The target is a bacterial DUF501 domain-containing protein.

Target sequence: MVSEYEMKILAEQLGRLPREVRAIERYCPLGHPQVIRVYPLIGEKPFPTLFWLTCPSLIQQISRLEYQGVIEIVERLVQVDVSFRARYHKDHRTYITERWAELSEDDRRWVEAKGLRLVFMERGIGGVRDWDTVKCLHMHYAHHQARENVIGRWLDDHYAIVECQAKS

Starting minibinder sequence: MLSEEDKDFLSYYFDLLVQNGLLRRPEDVEEVFEDVVEMFGLDEEEQEEVKRLFQEYLRRYFRNFGRFRFLQ

The two are predicted to dock like this:
């Protein structure tokens, strides 16, 4: 359960109060939130991104990697490396399974009744419909910090990404 | 017609997309709009409301807003 104090920190990190936060999945060494898990239905609207980075330093570090062309590098790995692609597709399936299981039984029935099931079943991490593509690094890094993600792990293996007591 | 809560949610959603690199380029705008139409089940009047909200939001974050003619 996320305390009022923690919600205030999240609001400062994000510039507004986040909605339907279910957990802080990762804290930095100084005790600040880094990743939240969000309920995937907000105000009767699908919200298919389950994990979000909240730490401004991490967000900025990941954005720098995007500017350096790292999205293209990891997308190339997905395209040419059979083992990496298999792990990547498994990450999408695991993410989708967890997102669907996050919904209450009543909310799953509601989603199905409204014809919205495919939004929850086909959109992968970062909202992609084509699981051979990579749209952003932030969502994969958030997933990695909360669970397992091949792209997030690859980023940690190849770059000096530093948690919130860092030089950035 | 979109409720005030729906409009506030859209502003929230757009902030998260910008922060996470999902809303940076002209093609991102069209993709995000199509996603919102699908996710919210918007009728034609609601789509026009979202276009206006999106235009107002983008004026704050993009110096070349005029290039997003799709939203006009």
């Amino acid at each position: 359960m996320v305390s009022e104090y923690e919600m205030k920190i999240l609001a400062e990190q994000l510039g507004r109060l986040p909605r339907e936060v279910r957990a802080i999945e990762r804290y930095c060494p100084l005790g600040h939130p880094q990743v939240i898990r969000v309920y995937p239905l907000i105000g009767e609207k699908p919200f298919p991104t389950l994990f979000w980075l909240t730490c401004p330093s991490l967000i900025q570090q990941i954005s720098r990697l995007e500017y350096q062309g790292v999205i293209e590098i990891v997308e190339r790995l997905v395209q040419v490396d059979v083992s990496f692609r298999a792990r990547y597709h498994k990450d999408h399936r695991t993410y989708i399974t967890e997102r669907w299981a996050e919904l209450s039984e009543d909310d799953r029935r509601w989603v199905e009744a409204k014809g919205l099931r495919l939004v929850f079943m086909e959109r992968g991490i970062g909202g992609v419909r084509d699981w051979d593509t990579v749209k952003c690094l932030h969502m994969h890094y958030a997933h990695h910090q909360a669970r397992e993600n091949v792209i997030g792990r690859w980023l940690d293996d190849h770059y000096a990404i530093v948690e919130c007591q860092a030089k950035s | 017609m979109l409720s005030e809560e729906d409009k506030d949610f859209l502003s929230y959603y757009f902030d998260l997309l910008v922060q996470n690199g999902l809303l940076r380029r002209p093609e991102d705008v069209e993709e995000v709009f199509e996603d919102v139409v699908e996710m919210f089940g918007l009728d034609e009047e609601e789509q026009e409301e979202v276009k206006r909200l999106f235009q107002e939001y983008l004026r704050r974050y993009f110096r070349n807003f005029g290039r997003f003619r799709f939203l006009q």

All structures and effects on binding described here are a model's best guesses, not measurements.

## Round 1: D6E+E31L

Mutating the binder with D6E+E31L made it a far poorer predicted binder than the starting design, the first reference. D6 in helix 1 had formed a salt bridge with target K45, and E31 in helix 2 another with target K135. The mutant could not be placed reliably on the target. Removing the charge at 31 may have hurt, but the longer acid at 6 could share the blame.

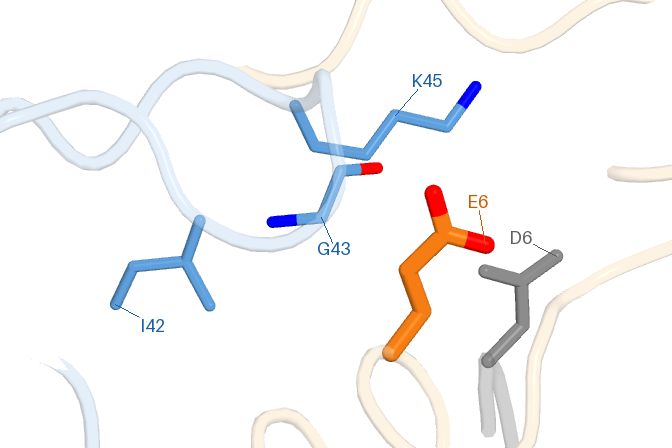
Binder D6E near target I42, G43 and K45, with the old side chain gray, the new one orange and target residues blue. Each close-up shows one of several predicted models, with close polar atoms joined by dashes; some don't hold up in repeat predictions, and the text doesn't count them.

## Round 2: D35W+M39I

D35W+M39I gave a poorer predicted binder. In helix 2, D35 had paired with target R123 and R129. Tryptophan instead lay against target P46, P48 and R123, while position 39 traded target P48 for V119 and kept P46. The new packing probably could not repay the lost salt bridges, though neither mutation was tested alone.

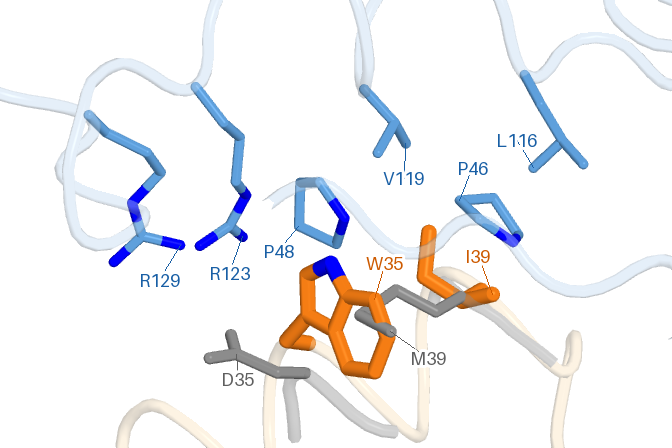
Binder D35W+M39I among target P46, P48, L116, V119, R123 and R129.

## Round 3: Y12W+E31Y

With Y12W+E31Y, the design was a poorer predicted binder. Y12 in helix 1 had nestled against target R16, P18, R19 and F47, hydrogen bonding to the R19 backbone. Tryptophan, which has no hydroxyl, reached target I42 but lost that bond and the P18 contact. Y31 touched target K135 without the former salt bridge. Either polar loss could explain the decline.

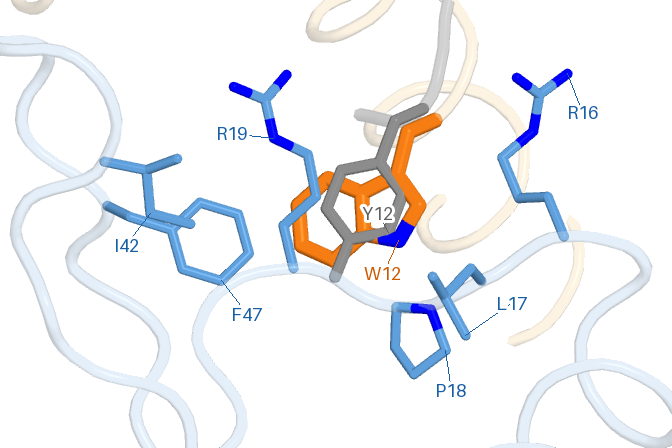
Binder Y12W beside target R16, L17, P18, R19, I42 and F47.

## Round 4: D28E

D28E left predicted binding essentially unchanged. Neither acid at this helix 2 position made lasting contact with the target, so the extra length apparently mattered little. The starting design remained the reference.

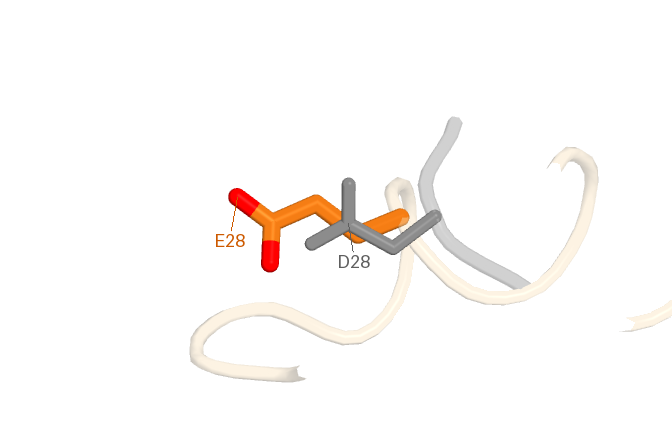
Binder D28E, with no target residue near enough to draw.

## Round 5: L16H

L16H produced a better predicted binder and became the reference. In helix 1, leucine had rested against target F47 and W52. Histidine kept both contacts and also reached target T49, forming a hydrogen bond. A ring with polar nitrogens plausibly suits this patch, where aromatic side chains sit beside a hydroxyl.

Other contacts shifted too. Binder Y12 gained target W52 while binder N20 lost it, and binder S11 lost its hydrogen bond to target R16. Binder R24 exchanged a salt bridge with target E66 for a hydrogen bond to the target's K135 backbone.

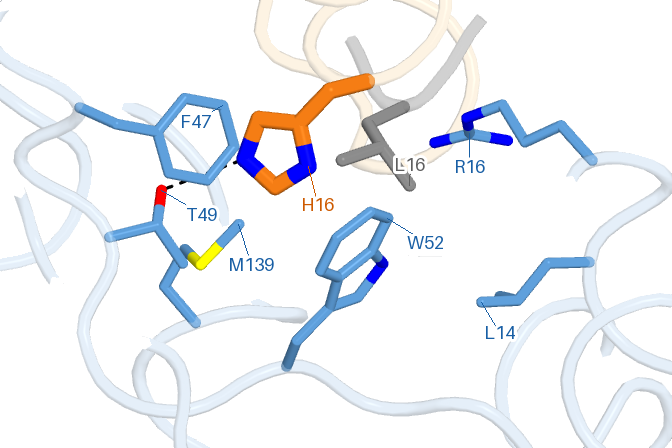
Binder L16H with target L14, R16, F47, T49, W52 and M139.

## Round 6: N20K+M39E

The N20K+M39E mutant was a far poorer predicted binder. N20 in helix 1 had made a backbone hydrogen bond with target H138 and touched target M139, while binder M39 had lain against target P46 and V119. No trustworthy binding position emerged for the mutant. Both mutations put charge beside nonpolar groups, a likely cost at either site.

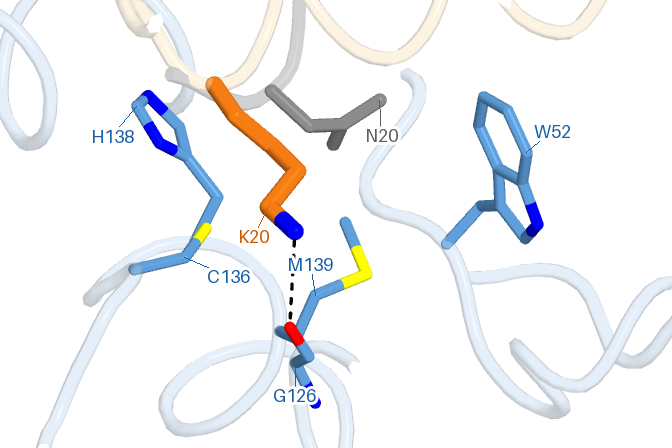
Binder N20K near target W52, G126, C136, H138 and M139.

## Round 7: G21M+D28E

G21M+D28E yielded a poorer predicted binder. G21, in the loop after helix 1, had only grazed the target, whereas methionine pressed against target E66, Y67 and H138. In this reference, D28 had a salt bridge to target K135, which E28 failed to keep. Bulk may have strained the loop, but the lost bridge means that D28E cannot be assumed harmless, despite round 4.

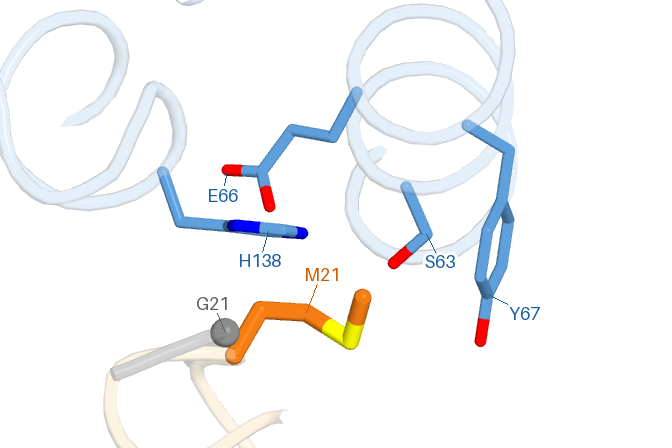
Binder G21M beside target S63, E66, Y67 and H138.

## Round 8: F9L+R25H

After F9L+R25H, the design was neither a better nor a poorer predicted binder. At position 9 in helix 1, leucine kept phenylalanine's contacts with target I42 and K45 but missed F47, suggesting that a smaller hydrophobic group can suffice. Loop position 25 had no consistent target contact before or after. Neither mutation was kept.

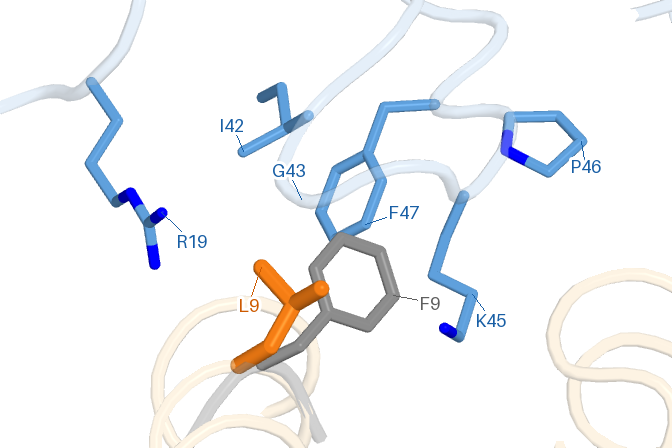
Binder F9L with target R19, I42, G43, K45, P46 and F47.

## Round 9: S11D+F40L

S11D+F40L made a better predicted binder, and both mutations joined L16H in the reference. S11 in helix 1 had lacked a stable partner. Aspartate formed a salt bridge and a backbone hydrogen bond with target R16, which binder D15 also engages. In helix 2, L40 leaned on target K45 as F40 had.

Elsewhere, binder E5 gained a salt bridge to target K45 and binder Y13 reached target P48, while binder F9 lost target F47. The added charge pairing is an appealing explanation, but the two mutations were never separated.

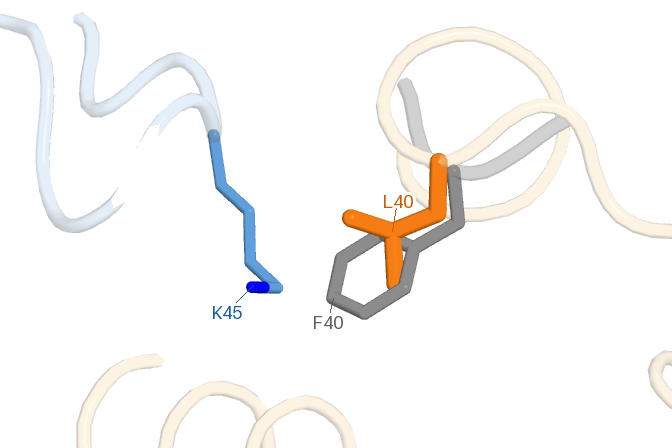
Binder F40L next to target K45.

## Round 10: G21S

G21S was about as good a predicted binder as the reference and was not kept. Serine's small hydroxyl gave the loop a hydrogen bond to target E66, which glycine had only brushed. The bond may merely have replaced interactions with water.

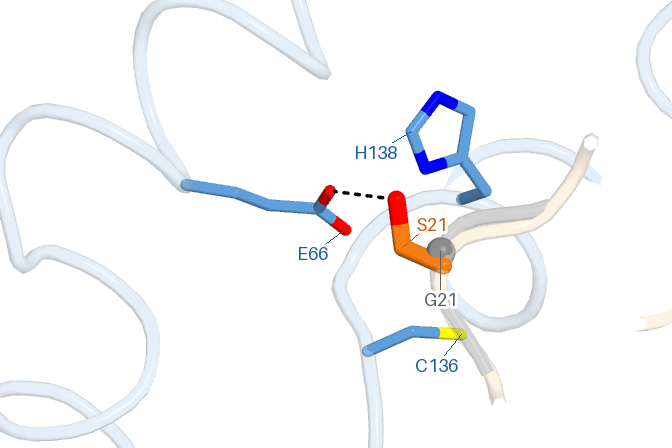
Binder G21S near target E66, C136 and H138.

## Round 11: G21S+L71K

Predicted binding held level with G21S+L71K, so the reference stood. S21 again bonded to target E66. Position 71, in the binder's tail, had no regular target contact as leucine or lysine, probably leaving the new charge without a partner.

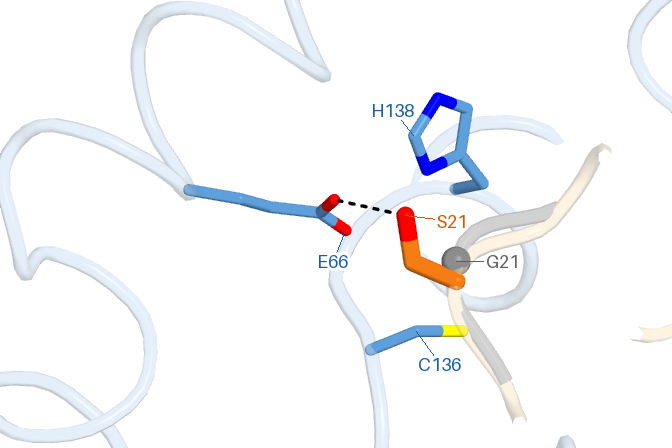
Binder G21S, from the G21S+L71K mutant, with target E66, C136 and H138.

## Round 12: S3T

S3T made no real difference to predicted binding and was set aside. This position precedes helix 1, and neither small hydroxyl side chain settled against the target.

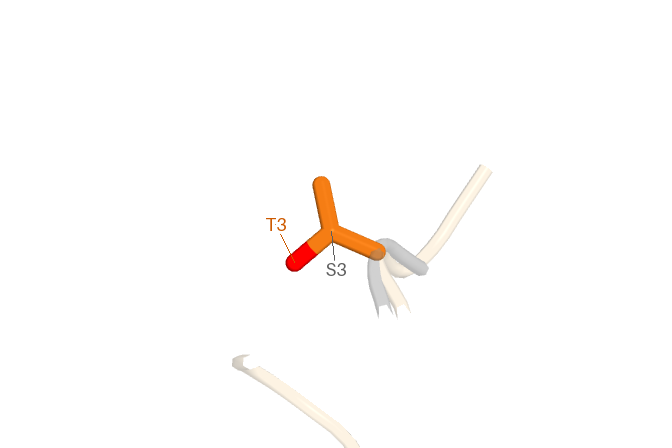
Binder S3T, with no target residue within drawing range.

## Round 13: L17Q+G21S

L17Q+G21S was an equally good predicted binder and left the reference in place. Binder position 17 in helix 1 did not engage the target as leucine or glutamine. S21 once more bonded to target E66 without evident benefit.

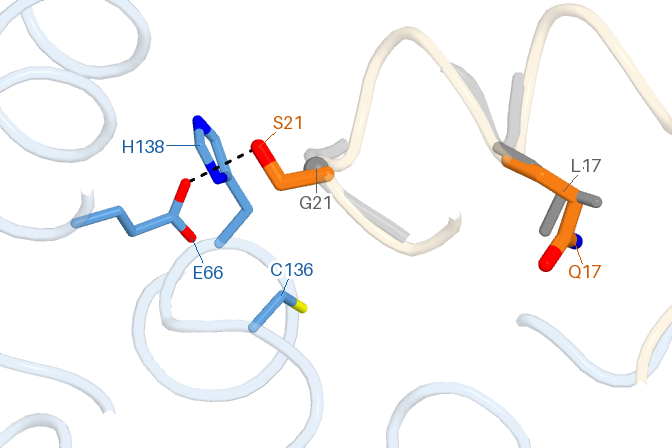
Binder G21S+L17Q with target E66, C136 and H138.

## Round 14: N20T

With N20T, predicted binding stayed about the same, and the mutation was dropped. Threonine preserved both the backbone hydrogen bond with target H138 and the contact with target M139. A compact, neutral side chain seems sufficient here, consistent with the bond relying on backbone.

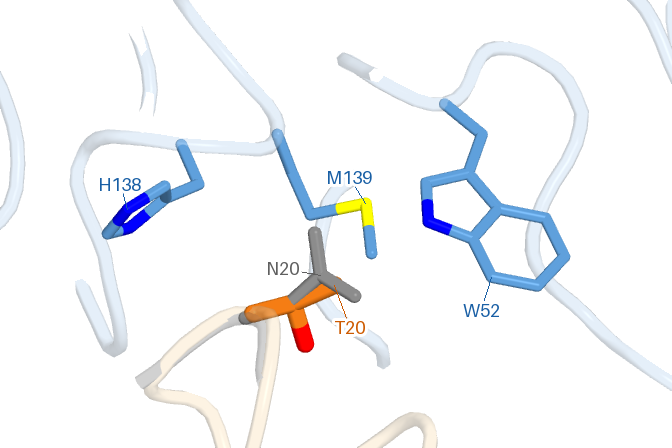
Binder N20T beside target W52, H138 and M139.

## Round 15: D8F+L22M

D8F+L22M gave a comparable predicted binder and was not adopted. In helix 1, F8 lay against target R19 in place of aspartate's salt bridge, and an aromatic ring can interact favorably with arginine. In the loop, methionine retained leucine's contacts with target G126, K135, C136 and M139, as suits a similar hydrophobic side chain.

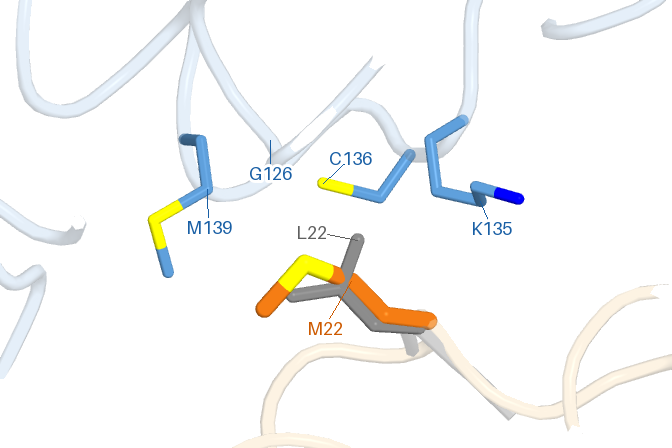
Binder L22M among target G126, K135, C136 and M139.

## Round 16: V37A

V37A left the design no better or poorer as a predicted binder and was not retained. Neither valine nor alanine at this helix 2 position held a target contact, which probably explains the indifference.

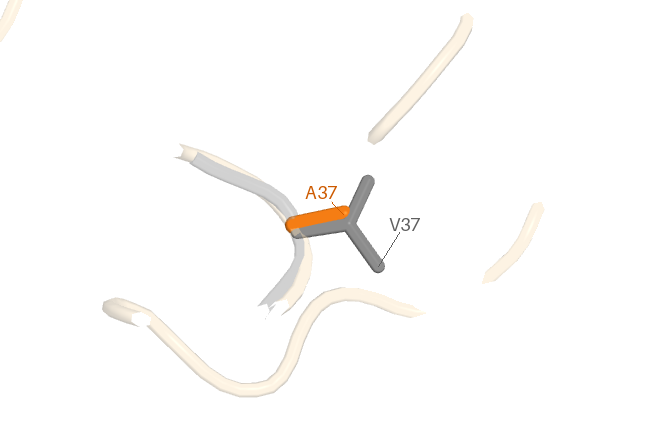
Binder V37A, with no target residue close enough to show.

## What the target wants

The best design was the round 9 reference, S11D+L16H+F40L, a far better predicted binder than the start, with a confidently modelled interface.

Final sequence: MLSEEDKDFLDYYFDHLVQNGLLRRPEDVEEVFEDVVEMLGLDEEEQEEVKRLFQEYLRRYFRNFGRFRFLQ

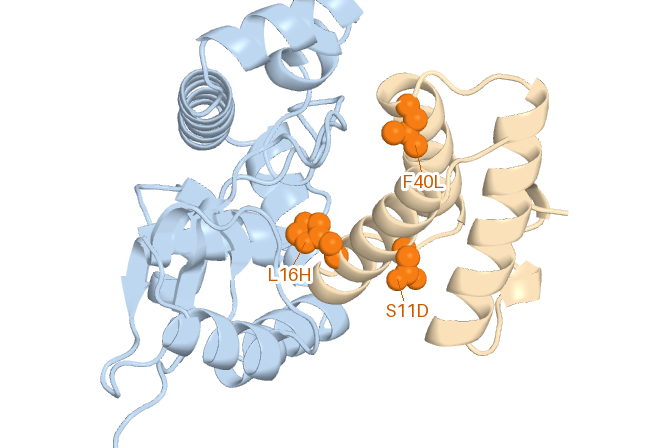
The final complex, with the target pale blue, the binder pale orange and side chains that differ from the start as orange spheres.

The predictions favor acids facing the target's basic residues. Binder E5 and D6 paired with target K45, binder D11 and D15 with target R16, and binder D28 and E31 with target K135. Binder E31, E34, D35 and E38 together covered target R123 and R129.

Alongside those charges, the predictions favor binder Y12 and H16 against target F47 and W52, rings that also offer hydrogen bonds. Histidine at 16 was the only gain traced to a single mutation. Hydrophobic side chains suited binder positions 9, 22, 39 and 40, a compact neutral one suited 20, and glycine or serine suited 21.

The changes to avoid, all inferred from paired mutations, are replacing the acids at binder positions 31 or 35 with uncharged bulk, swapping Y12 for tryptophan, adding charge at 20 or 39, and crowding 21. Extra contacts alone did not ensure better predicted binding, and mutations away from the interface offered no evident gain.